The target is a TCTP domain-containing protein from Oligohymenophorea.

Target sequence: MKIYVDAFSGEEIVSDSFNMEEKFEGVIGEVQSQDIVKGALNVDVGAGGHFGGKNEDEEDGGVEDQAQKVNNIIDAFKYAETQFTKADYVTYFKAYAKKVKAYLEANKPDRVASFQKGAGEFIKWVSANFNELQFYCPESYDMENHIVLGYYKEGQAAPAFVYILDGLKEVKM

Starting minibinder: GEEEFFANFTLEELEELRREMMRLMREAREEGDEGRFYELVLFNSKLFRYWKMLLKAEEEAAQ

All structures and binding changes described here were computed by structure prediction, and none was measured.

## Step 1: Met22Trp

Met22, on the binder's second helix, packed against target Tyr141 and Asp142. With Met22Trp, the modelled interface deteriorated sharply. The variant had no reliable placement on the target, perhaps because a broad, rigid indole could not fit where a flexible chain had lain.

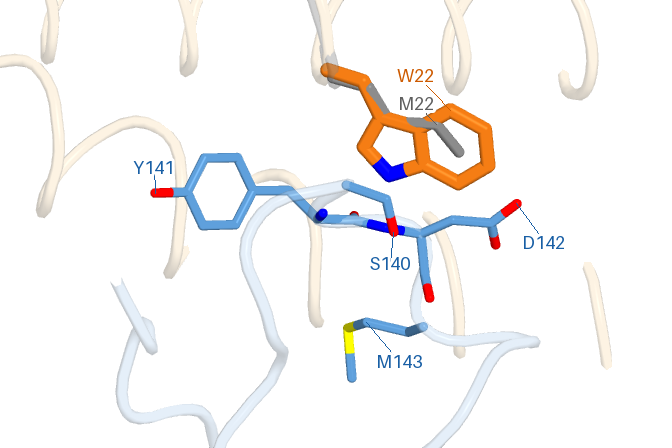
Met22Trp overlaid on the earlier pose near target Tyr141 and Asp142, with the old side chain gray, the new one orange and the target blue. Here and below, any dashes link polar atoms that lie close in one sampled model; some don't hold up in repeat predictions, and the text doesn't count them.

## Step 2: Phe37Met + Phe48Met

Phe37Met + Phe48Met replaced two rings on the binder's third helix. Phe37 had rested on target Ala80 and Tyr141, and Phe48 on target Phe84, Met143 and Glu144. The variant was a much poorer predicted binder, with no dependable pose. Methionine is hydrophobic but lacks a flat face, which may have mattered at either site or both.

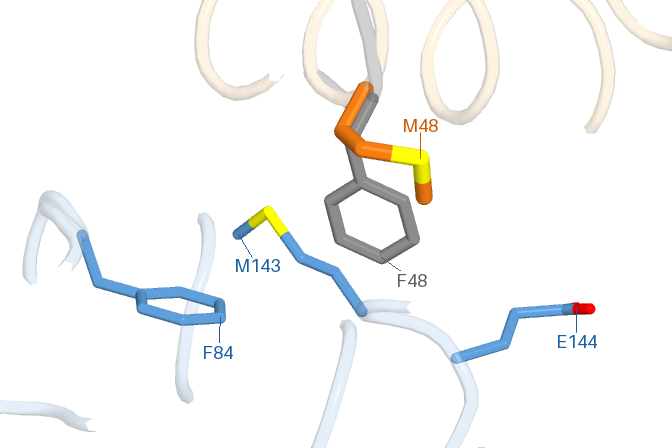
Phe48Met overlaid on the earlier pose near target Phe84, Met143 and Glu144.

## Step 3: Arg26Ser

Binder Arg26 lay against target Tyr141 and hydrogen-bonded to the backbone of Ser140. Arg26Ser was predicted to destabilize the complex severely. No convincing pose emerged, and serine was probably too short to cover the tyrosine.

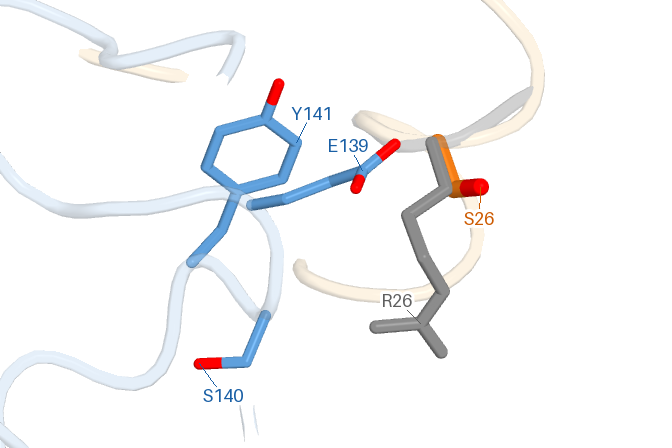
Arg26Ser overlaid on the earlier pose near target Ser140 and Tyr141.

## Step 4: Arg29Trp + Phe48His

Arg29Trp + Phe48His altered a hydrogen-bond partner of target Tyr141 and the ring lying on target Phe84, Met143 and Glu144, respectively. The pair scored far below the running best, which was still the starting design. Its placement was uncertain. Added bulk at 29 or a smaller, more polar ring at 48 could have been responsible.

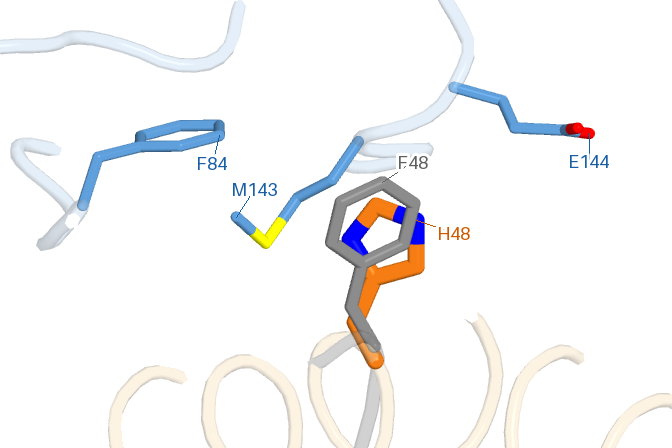
Phe48His overlaid on the earlier pose near target Phe84, Met143 and Glu144.

## Step 5: Met22Arg + Arg49Met + Lys52Leu

Binder Met22 sat on target Tyr141 and Asp142, Arg49 formed a salt bridge with target Asp88, and Lys52 only grazed target Glu144. With Met22Arg + Arg49Met + Lys52Leu, the modelled interface improved, and this became the running best.

Arg22 kept both of methionine's contacts, suggesting that a long, flexible chain suited the site. On the target's helix, Met49 packed against Asp88 and Thr91, and Leu52 against Thr91 and Tyr92. Binder Arg18, already paired with target Asp142, added a salt bridge to Glu144, while binder Val41 met target Thr82. Binder Phe48 traded target Phe84 for Tyr92, and Arg26 lost its backbone hydrogen bond. Nonpolar coverage of the target's helix plausibly helped, although no single mutation could be credited.

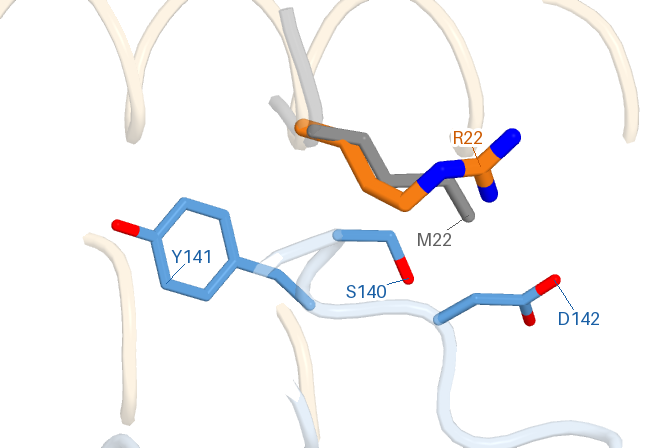
Met22Arg beside target Ser140, Tyr141 and Asp142.

## Step 6: Arg18Lys + Leu52Arg + Lys56Arg

Binder Arg18 bridged target Asp142 and Glu144, Leu52 covered target Thr91 and Tyr92, and Lys56 brushed Thr91. Arg18Lys + Leu52Arg + Lys56Arg made a far poorer predicted binder.

New polar contacts did form: Arg52 reached target Asp88 and the Met143 backbone, and Arg56 hydrogen-bonded to Thr91. However, Lys18 held only Glu144, binder Glu15 came close to that like-charged residue, and binder Arg22, Arg26 and Val41 each lost a packing contact. The new bonds apparently could not offset the weakened grip on the target's Tyr141–Glu144 loop.

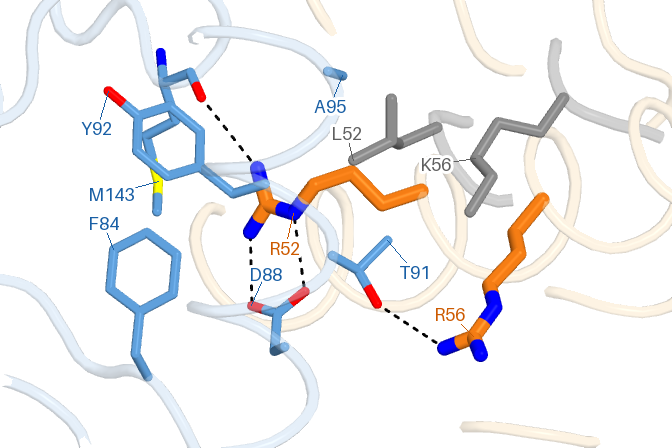
Leu52Arg and Lys56Arg near target Asp88, Thr91, Tyr92 and Met143.

## Step 7: Arg18Gln

Arg18Gln changed only the binder residue linking target Asp142 and Glu144. It scored far below the running best and gave no trustworthy pose. Together with the lysine variant, this suggested that the site needed both a positive charge and arginine's ability to span two carboxylates.

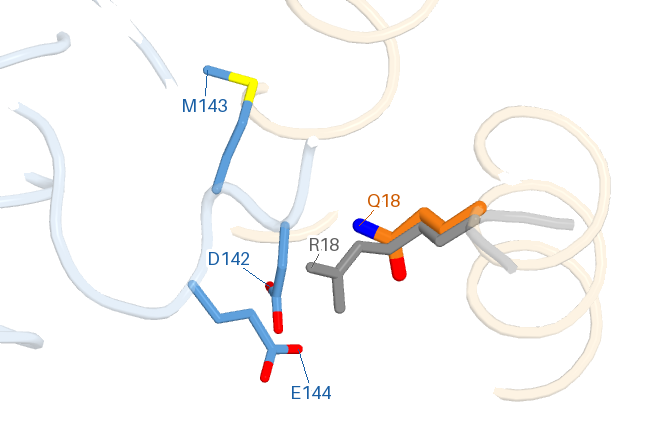
Arg18Gln near target Asp142, Met143 and Glu144.

## Step 8: Phe37Asn + Phe48Ile + Leu52Ala

Binder Phe37 contacted target Ala80 and Tyr141, Phe48 contacted target Tyr92, Met143 and Glu144, and Leu52 contacted target Thr91 and Tyr92. Phe37Asn + Phe48Ile + Leu52Ala was predicted to destabilize the complex greatly. The binder could not be placed with confidence, probably because so much nonpolar surface went at once.

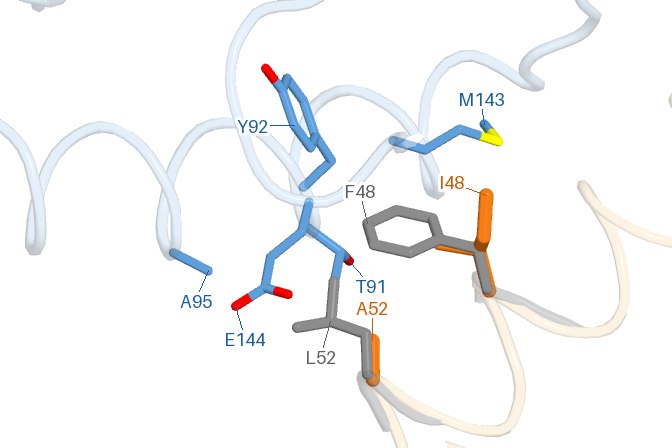
Phe48Ile and Leu52Ala overlaid on the earlier pose near target Thr91, Tyr92, Met143 and Glu144.

## Step 9: Met53Gln

Binder Met53 made only glancing contact with target Thr91. Met53Gln left the modelled interface essentially unchanged and was not kept. Glutamine was just as peripheral, so there was presumably little to gain or lose.

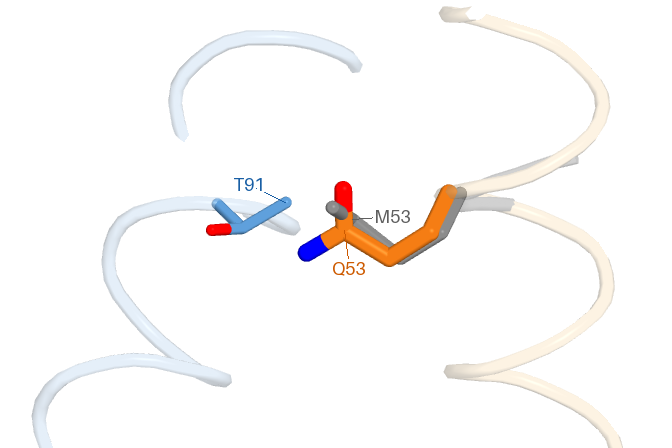
Met53Gln near target Thr91.

## Step 10: Val41Asn

Val41, on the binder's third helix, packed against target Thr82. Val41Asn was predicted to stabilize the complex and joined the running best. Asn41 hydrogen-bonded to the backbone of target Glu81. Loops often leave backbone groups available, and a short amide likely used this one better than valine could.

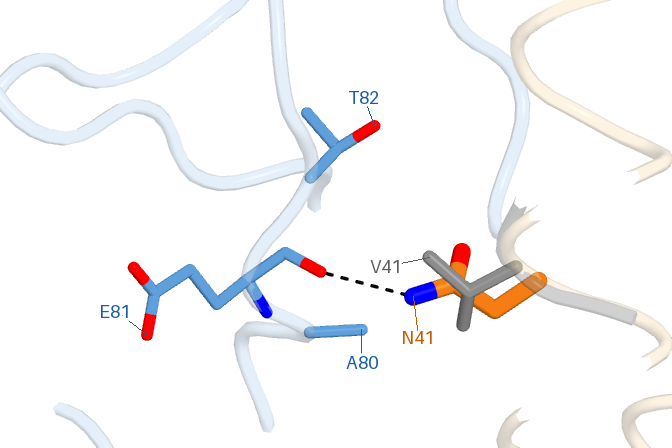
Val41Asn beside target Ala80, Glu81 and Thr82.

## Step 11: Ser45Asp

Binder Ser45 rested against target Met143. The modelled interface deteriorated badly with Ser45Asp. Aspartate hydrogen-bonded to target Thr82 instead, and although binder Phe48 and Leu52 picked up other contacts, both Met49 and Leu52 lost target Thr91. A charge beside nonpolar Met143 may have shifted the binder's helix.

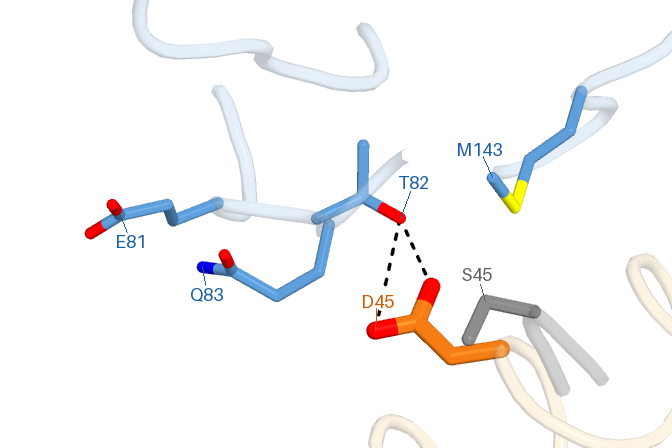
Ser45Asp near target Thr82 and Met143.

## Step 12: Ser45Pro + Met53His

Binder Ser45 still lay on target Met143, while Met53 now skimmed target Asp88. Ser45Pro + Met53His scored above the running best and replaced it. Pro45 retained the Met143 contact, and His53 packed against target Thr91. Proline usually strains a helix, but its compact, nonpolar ring may have suited the methionine. The gain could have come from either mutation.

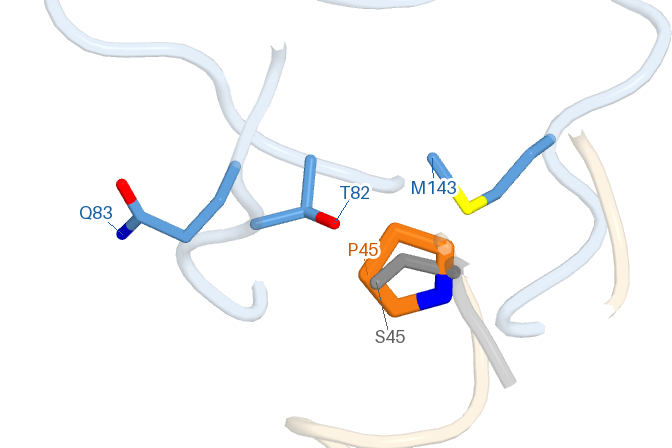
Ser45Pro near target Thr82, Gln83 and Met143.

## Step 13: Arg26Lys

Binder Arg26 now only packed against target Tyr141. Arg26Lys scored about level with the running best and was set aside. Lysine made fainter contact with the ring, and binder His53 slipped off target Thr91. Given the serine result, a long side chain seemed to matter more than arginine itself.

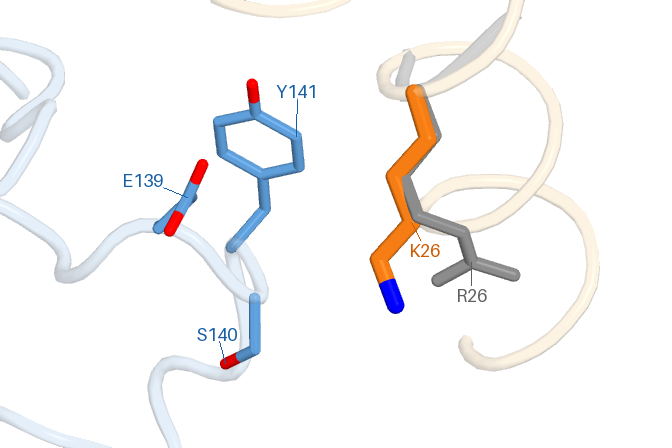
Arg26Lys near target Ser140 and Tyr141.

## Step 14: Phe37Met

Phe37Met, this time alone, replaced the binder ring spanning target Ala80 and Tyr141. The result was a poorer predicted binder. Met37 kept only Tyr141, and binder Asn41 lost its hydrogen bond to target Glu81. Binder Arg29 gained a salt bridge to target Glu139 and packing on Tyr141, without making up the difference. The phenyl ring probably helped hold both target loops against the binder.

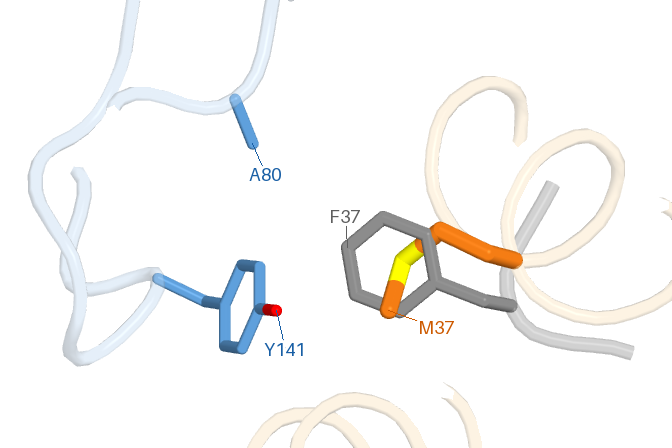
Phe37Met near target Ala80 and Tyr141.

## Step 15: Arg29Ile

By now, binder Arg29 scarcely reached target Tyr141. Arg29Ile made no appreciable difference to predicted binding and was not adopted. Isoleucine stayed equally marginal, suggesting that this position contributed little in the running best.

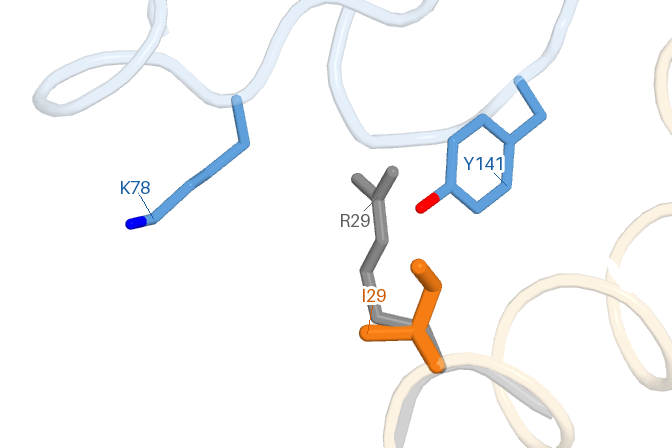
Arg29Ile near target Lys78 and Tyr141.

## Step 16: Met25Glu

Met25, on the binder's second helix, packed against target Tyr141. Met25Glu was predicted to destabilize the complex heavily, leaving no credible pose. A carboxylate was likely costly to bury against the ring, particularly on an already acidic loop.

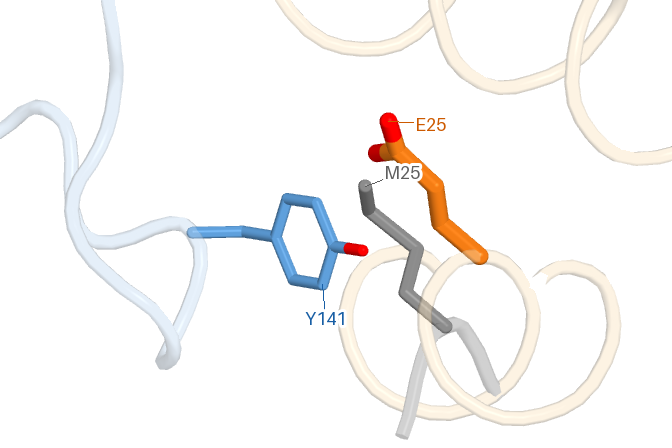
Met25Glu overlaid on the earlier pose near target Tyr141.

## Step 17: Arg26Lys + Glu31Ala

Binder Arg26 leaned on target Tyr141, whereas Glu31 had no consistent target contact. With Arg26Lys + Glu31Ala, the modelled interface held steady, and neither mutation was carried forward. Lys26 packed against Tyr141 and Ala31 remained out of contact, again suggesting that either long, basic side chain could serve at 26.

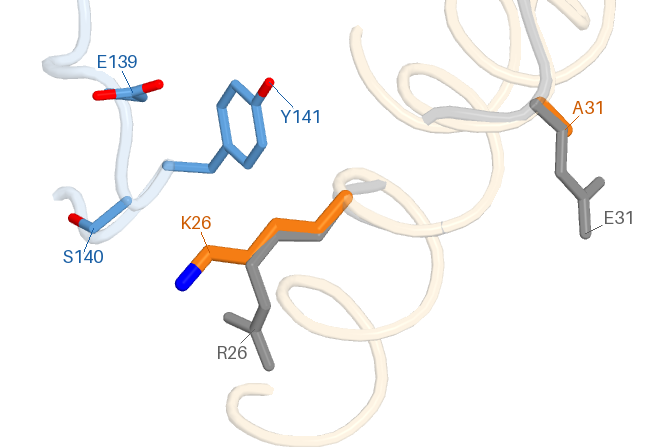
Arg26Lys + Glu31Ala, with target Glu139, Ser140 and Tyr141.

## The resulting design

The best design came from step 12 and carried Met22Arg + Val41Asn + Ser45Pro + Arg49Met + Lys52Leu + Met53His. It was a far better predicted binder than the start, with a confidently modelled interface.

Final sequence: GEEEFFANFTLEELEELRREMRRLMREAREEGDEGRFYELNLFNPKLFMYWLHLLKAEEEAAQ

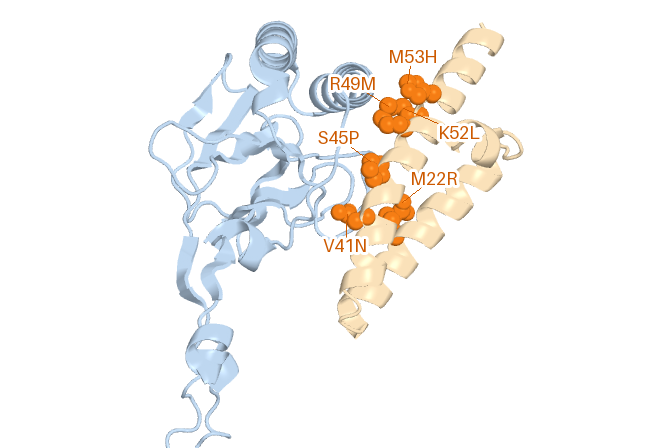
The final complex, with the target pale blue, the binder pale orange and side chains that differ from the start as orange spheres.

## What this target wants

The predictions favored a close grip on the target's Tyr141–Glu144 loop. That meant binder Arg18 across the two acids, with Tyr141 surrounded by a flexible chain at 22, nonpolar Met25, arginine or lysine at 26, and aromatic Phe37. Binder Asn44 bonded to the Tyr141 backbone and Trp51 lay on Glu144, but neither was varied. Phe48 covered target Tyr92, Met143 and Glu144. Every variant replacing it scored far lower, though all carried other mutations.

Elsewhere, the predictions favored an amide at binder position 41 for the target's Glu81 backbone, and a small, uncharged residue at 45 against target Met143. Met49, Leu52 and His53 covered the target's helix around Thr91, but their benefit was seen only in combinations. Positions 29 and 31 appeared tolerant in the late design.

The predictions argued against acids at binder positions 25 and 45, tryptophan at 22, a short residue at 26, and loss of Arg18 or the ring at 37. Extra hydrogen bonds and salt bridges did not rescue predicted binding when established packing was lost.